Recognition of an OST-HTH/LOTUS domain by a helical minibinder

The target is an OST-HTH/LOTUS domain-containing protein from Bacteroidota, and the sequence used here may represent just one domain of it.

Target sequence: KKSSKANYDKITSKDIQLISQTIEDLADDDGWAFLGDVGSLLQKKQPNFDSRNYGFAKLTPLISSIDTFEIDKRESGNGRFKLVYVRIQEKKTKKHSRRKRTV

The starting binder has 92 residues and three helices: PSLEELIEVVRKNIIKFLKDYFKYRKQLYKDYGYKKGRKIARKALEKGMDRFADDLRKLIKKKGFNVSDEELDEIIQENFEELYEIVSKKAQ

A model of the two together, with the target as the first chain:
């Protein structure tokens, strides 16, 4: 009986550095970058990058899993859609952050 | 009409919208440079999504699909995120 359990890659500091540099390349004055563009540029920089390698079906949950980054789901003009932005989290303090990642 | 047919119509129209968007964004980059052009493009995308959804809703009704506005927006949202990366990569 053969195990079909895939060993997903672990998110490394090198991965976080790549994502961070990509966000910085695309960031506006407030540090926010549109996630769709981040995804496209990540693949240009590293063609074998894919969130599925890390066990995530999409990029948003992968990014959300990394404490370095924060997500802002901005509304379209009439509020019907969320456009996902990402930035490198400001590290002033992390009091009251109770985000627990349970796998 | 089935959910699968609805999703296919939505995906085709999202692809068309995104191809037009990236053509427009390419022109903005040419006219204003990457930094300013990107800022203008992002605002255009934010505003254009609602108009796109209104036009698509009319098309969906004309084709006889029975789907709530909320359900259609969810289908658009999920497929837009996937297709954005795919179409963006091909546009480069």

The site spans helices, strands and loops. One side holds the target's acidic D28, D29 and D37 beside L26, W32 and F34. The other holds a loop from S76 to F81, leading into K82, L83 and Y85. All structures and binding effects described here are computed, not measured, and may be mistaken. Each trial alters the incumbent, the best design so far. Changes always refer to the binder and come in pairs, so their separate effects are usually uncertain.

Trial 1 is A53L/Q77V. The binder's A53, in helix 2, lies against target F81, while its Q77, in helix 3, rests on target K82 and hydrogen bonds to that residue's backbone. The variant is predicted to bind much more weakly and is set aside. Both new side chains touch target F81, but the bond to K82 is gone. Valine has no polar group to replace the amide, which may explain the loss.

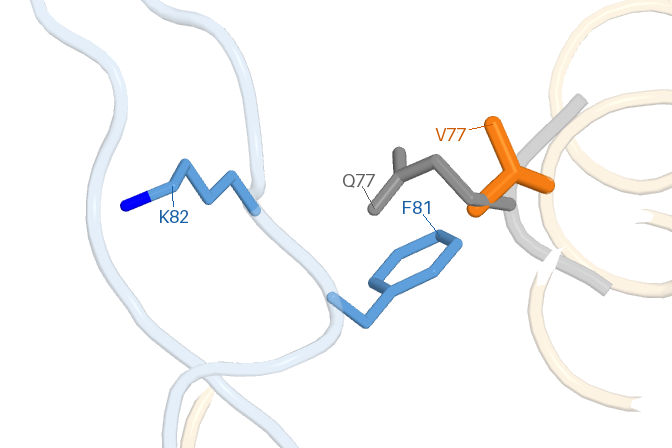
Q77V beside target F81 and K82, with the old side chain in gray, the new one in orange and target residues in blue. The close-ups each come from a single predicted structure, whose polar contacts are dashed; a bond that most other predictions lack is treated as absent in the text.

Trial 2, R42K/D73K, replaces a helix 2 arginine that bonds to the backbone of target L26 and W32, and a helix 3 aspartate paired with target R80. Predicted affinity is lower. Binder K42 keeps the W32 bond and pairs with target D28 but misses L26; binder K73 finds target E75 and the G79 backbone. These new contacts apparently do not repay the old ones, perhaps because lysine cannot spread hydrogen bonds as widely as arginine.

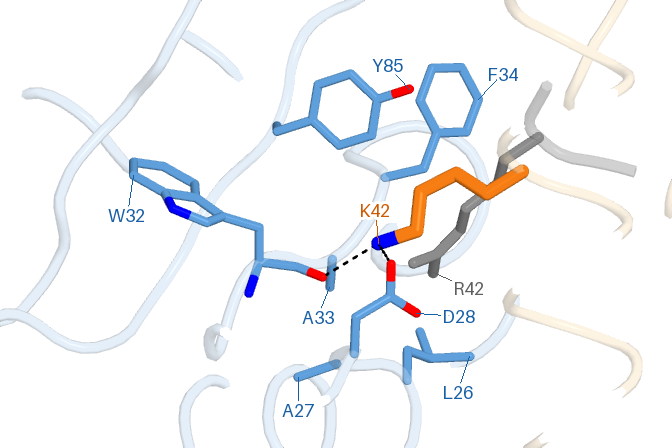
R42K among target L26, D28, W32, F34 and Y85.

In trial 3, R42H/E81P, the same arginine is replaced along with a helix 3 glutamate that only grazes target K58, K82 and V84. The pair ranks far worse. No reliable binding arrangement emerges, so there are no new contacts to interpret. Histidine's short reach and proline's tendency to disrupt a helix are both plausible causes.

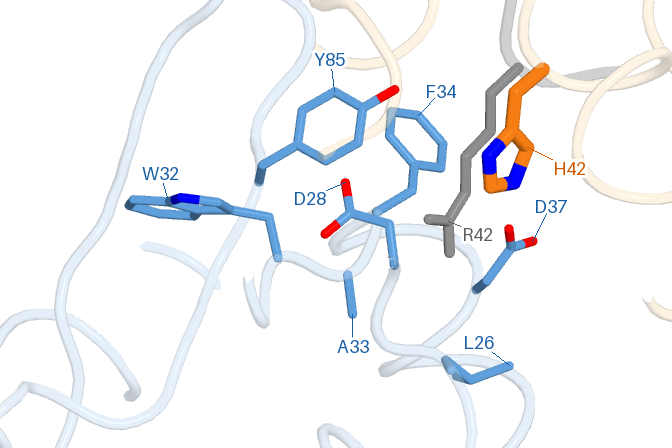
R42H, laid onto the earlier design's pose, near target L26, D28, W32 and F34.

Trial 4 makes D50H/E78N. Binder D50, in helix 2, hydrogen bonds to target S76 and the backbone of G77 and N78; binder E78, in helix 3, just brushes target K58. Predicted affinity is essentially unchanged, and the incumbent stays. The histidine retains the S76 bond without the backbone bonds, and the asparagine bonds to K58. Gains and losses may cancel.

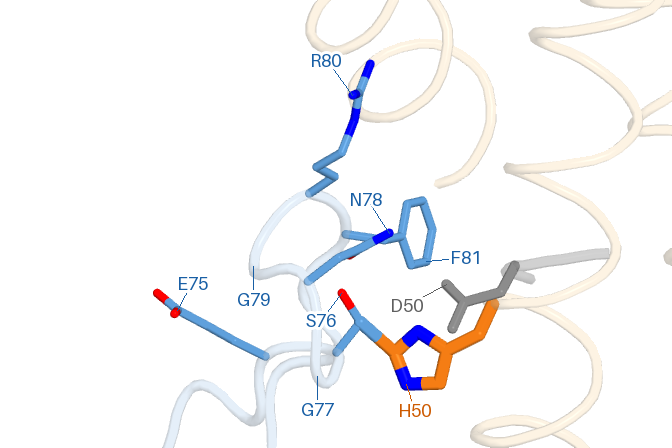
D50H beside the target segment from E75 to F81.

Trial 5, D50L/Y84T, removes those loop-binding groups of D50 together with a helix 3 tyrosine that covers target F34, G36 and D37 and bonds to D37. This is expected to hurt badly. The leucine lies against target G77, R80 and F81, the threonine finds no lasting partner, and the binder shifts, losing the backbone bonds made by its R42. Giving up both a broad aromatic contact and a polar hold on the loop probably unseats it.

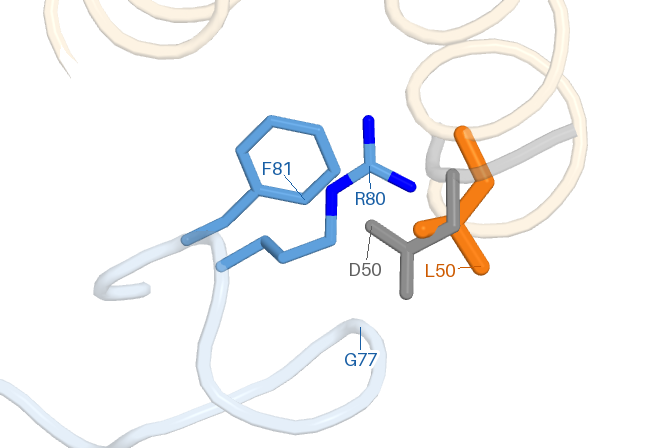
D50L near target G77, R80 and F81, with the old binder laid onto the new pose.

Trial 6 is E46M/A53Q, both in helix 2, where the glutamate rests on target L83 and the alanine on target F81. The variant is predicted to bind more tightly and becomes the incumbent. Binder M46 contacts target S76 as well as L83, and binder Q53 keeps F81 while reaching target R80 and bonding to its backbone. Methionine likely suits a leucine neighbor better than a charged group does, and glutamine adds a bond that neither alanine nor leucine can make. Either change could carry the gain.

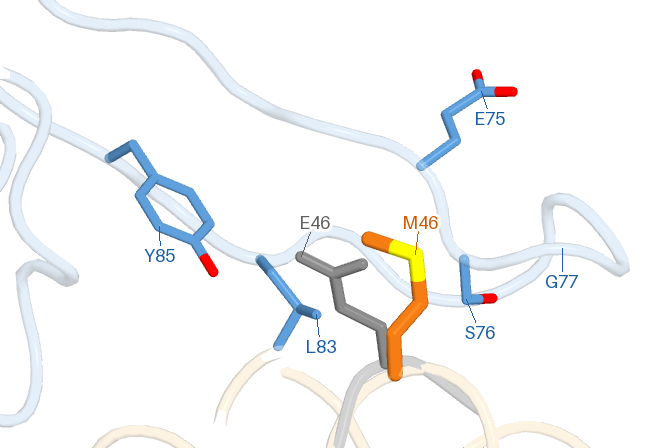
E46M beside target E75, S76, L83 and Y85.

Trial 7 applies R42K/Q77E to this design. Here binder R42 pairs with target D28, bonds to the W32 backbone and leans on Y85; binder Q77 touches target F81 and K82 and bonds to the K82 backbone. The result ranks much worse. The lysine keeps D28 and Y85 but loses W32 and sits near the like charge of target R74. The glutamate keeps only F81. Unlike glutamine, it cannot donate a hydrogen bond, which may be why the K82 link disappears.

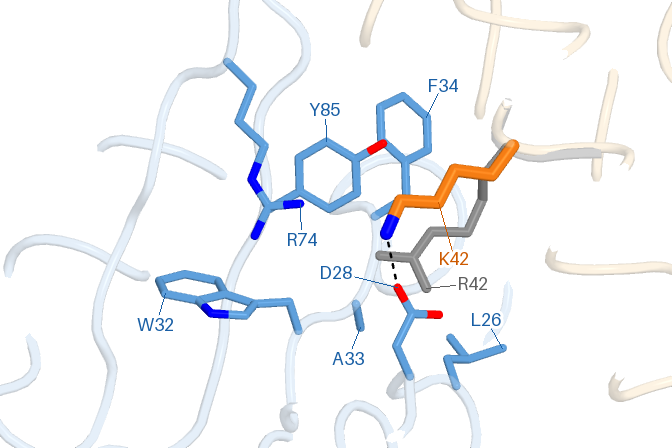
R42K with target D28, W32, R74 and Y85.

Trial 8 introduces R38W/E81D. In helix 2, binder R38 lies on target L26 and bonds to the backbone of L26 and A27, while binder E81 skims target K58 and V84. Predicted affinity is far lower. The tryptophan settles on target D28 and F34, and the aspartate has no stable contact. The lost backbone bonds are a likely cost, though aspartate is also a poorer helix former than glutamate.

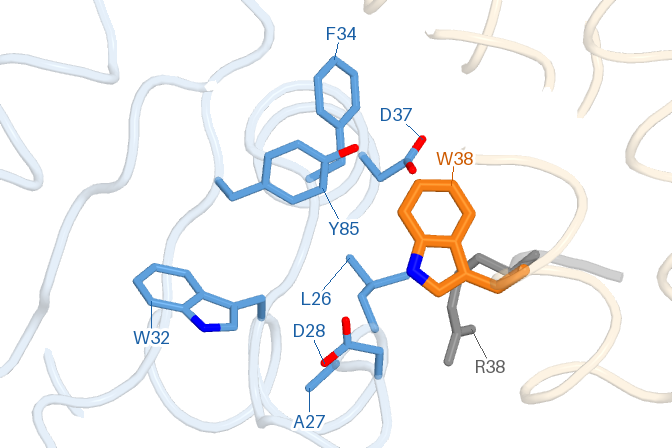
R38W near target L26, A27, D28 and F34.

Trial 9, R38F/E85D, replaces that arginine again, along with a helix 3 glutamate resting on target G39. The pair is expected to hurt. The phenylalanine moves to target D37, and position 85 makes a backbone hydrogen bond with target Q43. Elsewhere, binder K35, R42 and Y84 lose polar links to target D29, W32 and D37, respectively, suggesting a disturbance across this side of the site.

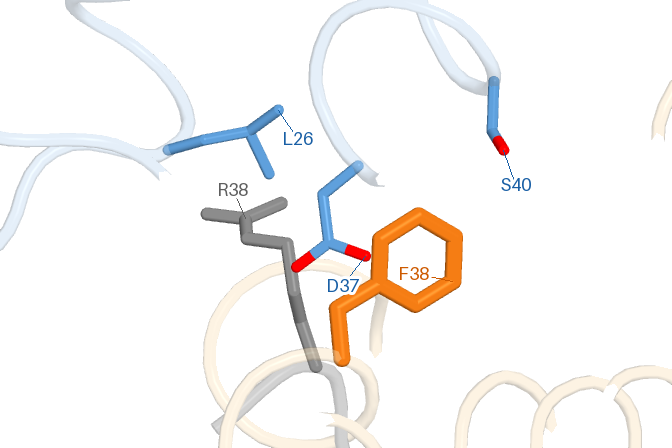
R38F near target L26, D37 and S40, with the old binder laid onto the new pose.

Trial 10 is R42Y/R57E. Binder R42 holds target D28, W32 and Y85, and binder R57, also in helix 2, sits near the like-charged target R80. The variant ranks about level and is not adopted. The tyrosine lies against target F34, D37 and Y85 and bonds to D37, while the glutamate forms a salt bridge with R80. Tyrosine may be a workable substitute, or the improved charge pairing may hide its cost.

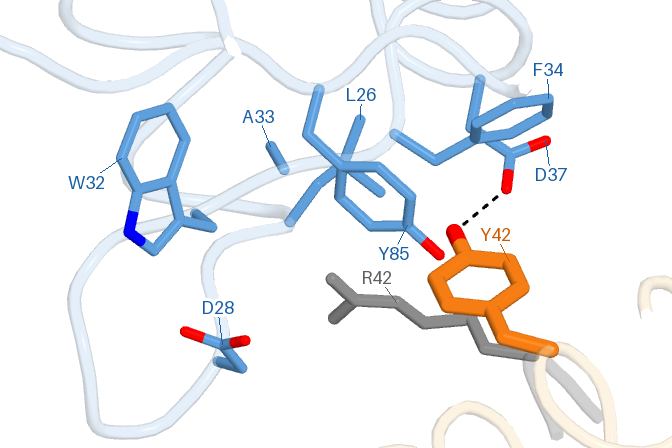
R42Y among target D28, W32, F34, D37 and Y85.

Trial 11 makes Q77D/F80L in helix 3. Both original residues touch target F81, and the glutamine also holds the backbone of target K82. Binding is predicted to be much weaker. The leucine still meets F81, but the short aspartate hardly reaches it and makes no K82 bond. Valine, glutamate and aspartate at 77 have now all lost that bond in poorly ranked variants, which implicates it, although each came with another change.

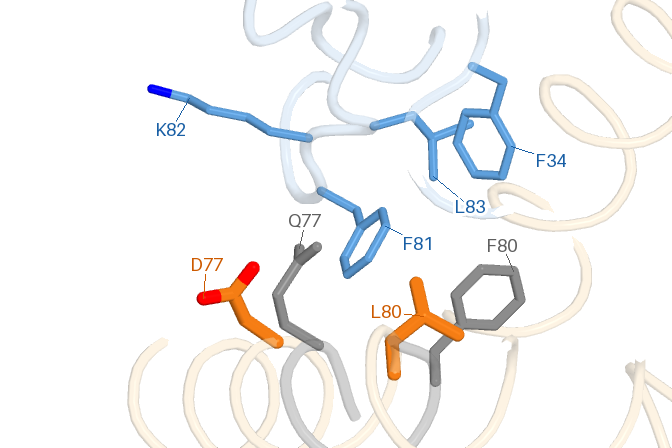
Q77D and F80L beside target F34, F81, K82 and L83.

In trial 12, R25N/I76W, the helix 1 arginine that pairs with target D37 is replaced, as is a helix 3 isoleucine against target F81. This ranks far worse. The asparagine has no persistent partner. The tryptophan still touches F81, but binder Q77 no longer rests on target K82, and binder R42 loses its bond to target W32. The missing salt bridge, crowding by the larger ring, or both could be responsible.

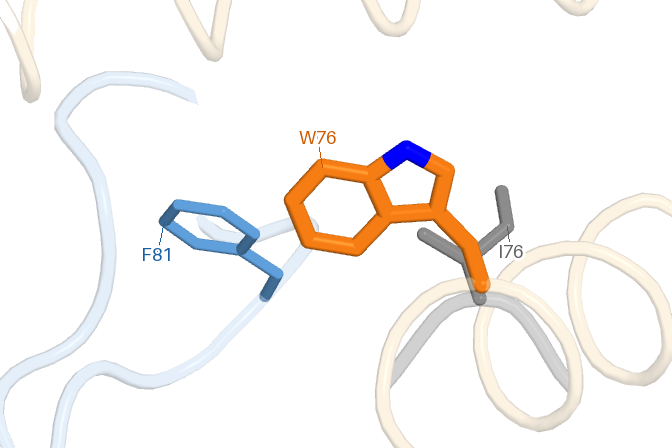
I76W against target F81.

Trial 13 combines R38F/M49V in helix 2, where the arginine bonds to the backbone of target L26 and A27 and the methionine touches target F81. Predicted affinity is lower. The phenylalanine contacts target L26 and D37 and the valine keeps F81, but the binder shifts. As in trial 9, its links to target D29 and W32 disappear. That recurrence suggests R38 helps position the binder.

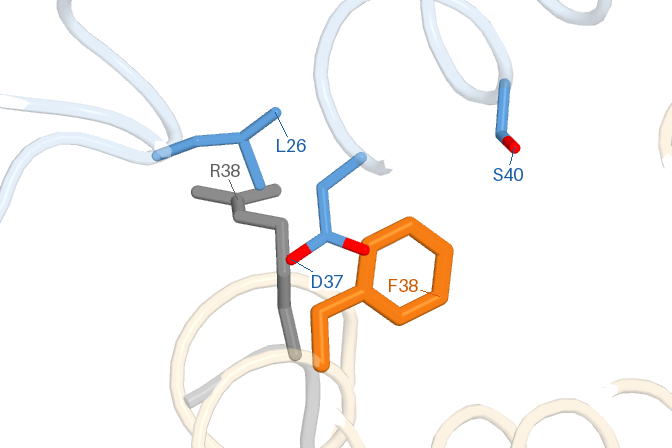
R38F beside target L26, D37 and S40, with the old binder laid onto the new pose.

Trial 14 is K35F/K89I. Binder K35, in helix 2, pairs with target D29, and binder K89, in helix 3, bonds to target Q43. The pair is expected neither to help nor to hurt, and the incumbent remains. The phenylalanine makes no regular contact, the isoleucine rests on Q43, and binder R38 gains a salt bridge to target D28. The two lysine links seem replaceable.

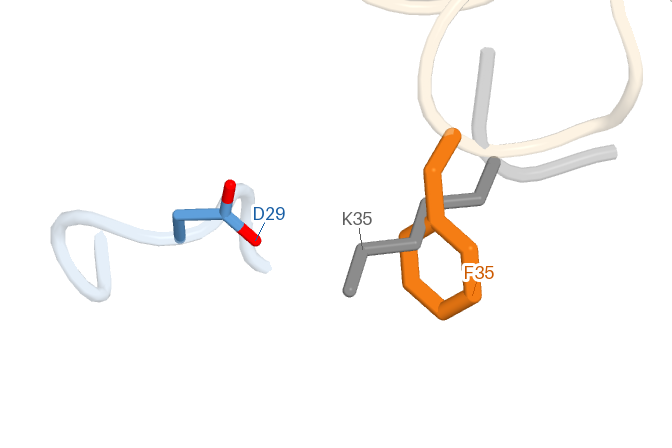
K35F near target D29.

Trial 15 makes D50E/D54P in helix 2. The aspartate at 50 bonds to target S76, G77 and N78, while the one at 54 only brushes N78. The variant ranks better and becomes the incumbent. Binder E50 rests on S76 and keeps the G77 backbone bond, and the proline has no sustained target contact. Binder R42, M46 and F80 gain contacts with target A33, R74 and L83, respectively. A subtle reseating may help, but the contacts at the changed positions do not explain the gain.

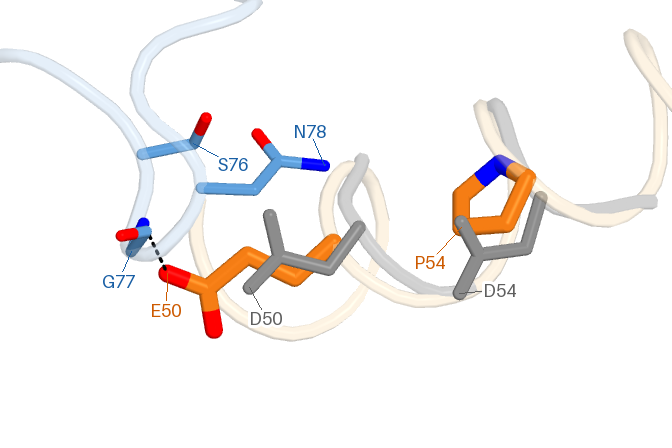
D50E and D54P beside target S76, G77 and N78.

Trial 16, E78D/E85I, alters two helix 3 glutamates, the first barely reaching target K58 and the second lying over target G36 and G39. Predicted affinity hardly moves, so neither change is kept. Position 78 makes a backbone hydrogen bond with K58, and the isoleucine covers the same glycines. Position 85 thus seems to supply surface contact more than charge.

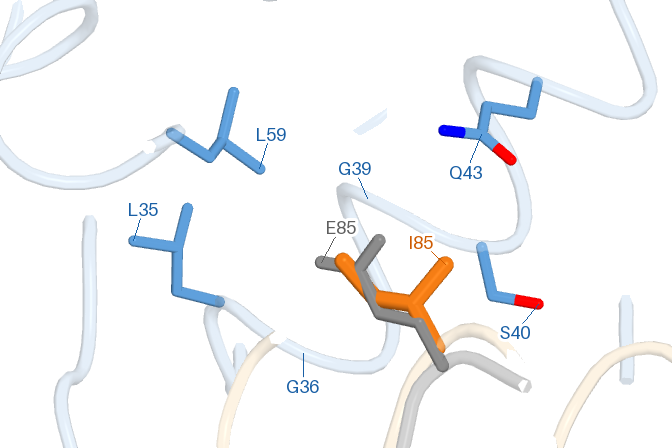
E85I near target G36, G39, S40 and Q43.

Trial 17 is R42K/E50K. Binder R42 now bonds to the backbone of target L26 and W32, pairs with D28 and touches A33, F34 and Y85; binder E50 holds target S76 and G77. The variant is predicted to bind far more weakly. The lysine at 42 loses L26, A33 and F34, the one at 50 merely touches G77, and binder Q53 loses target R80. Besides the narrower reach at 42, a positive charge at 50 may be unwelcome near target R74 and R80.

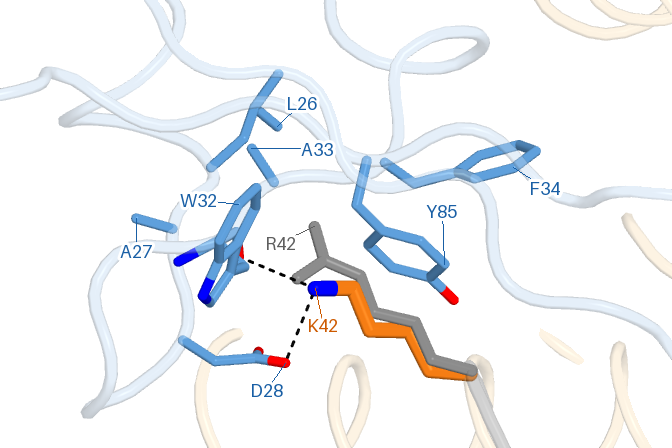
R42K among target L26, D28, W32, A33, F34 and Y85.

The best design overall comes from trial 15 and carries E46M/D50E/A53Q/D54P. It ranks better than the start and has a confidently predicted interface.

Its sequence: PSLEELIEVVRKNIIKFLKDYFKYRKQLYKDYGYKKGRKIARKALMKGMERFQPDLRKLIKKKGFNVSDEELDEIIQENFEELYEIVSKKAQ

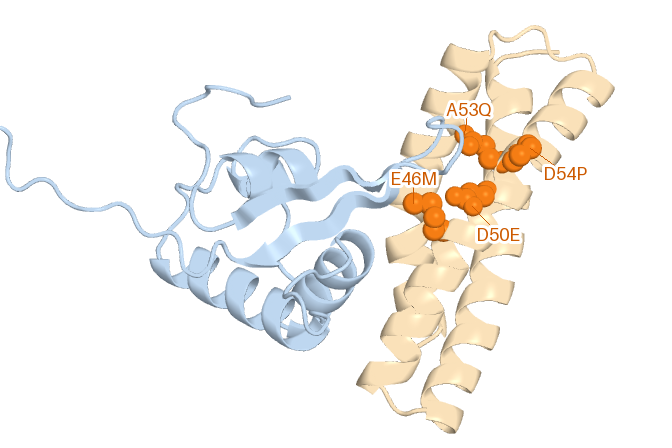
The final complex, with the target in pale blue, the binder in pale orange and side chains that differ from the start as orange spheres.

On the acidic side of this target, the predictions favor binder arginines at 25, 38 and 42, which meet target D37, L26, and D28 with the nearby backbone, respectively. They also favor keeping tyrosine at 84 over target F34, G36 and D37. Around target F81 and L83, they favor nonpolar binder residues: L45, M46, M49, I76 and F80. Beside that patch, the preferred side chains can bond to the target's backbone: glutamine at 77 for K82, glutamine at 53 for R80, and glutamate at 50 for G77, the last tested only alongside proline at 54. Binder positions 35, 78 and 89 appear more forgiving, and 85 accepts isoleucine.

Bearing in mind that every change had a partner, the predictions argue against aromatic rings at binder position 38, lysine or histidine at 42, leucine or lysine at 50, tryptophan at 76, a small residue at 84, and valine or an acid at 77. They favor extending the nonpolar contact while preserving the hydrogen bonds to the target's exposed backbone.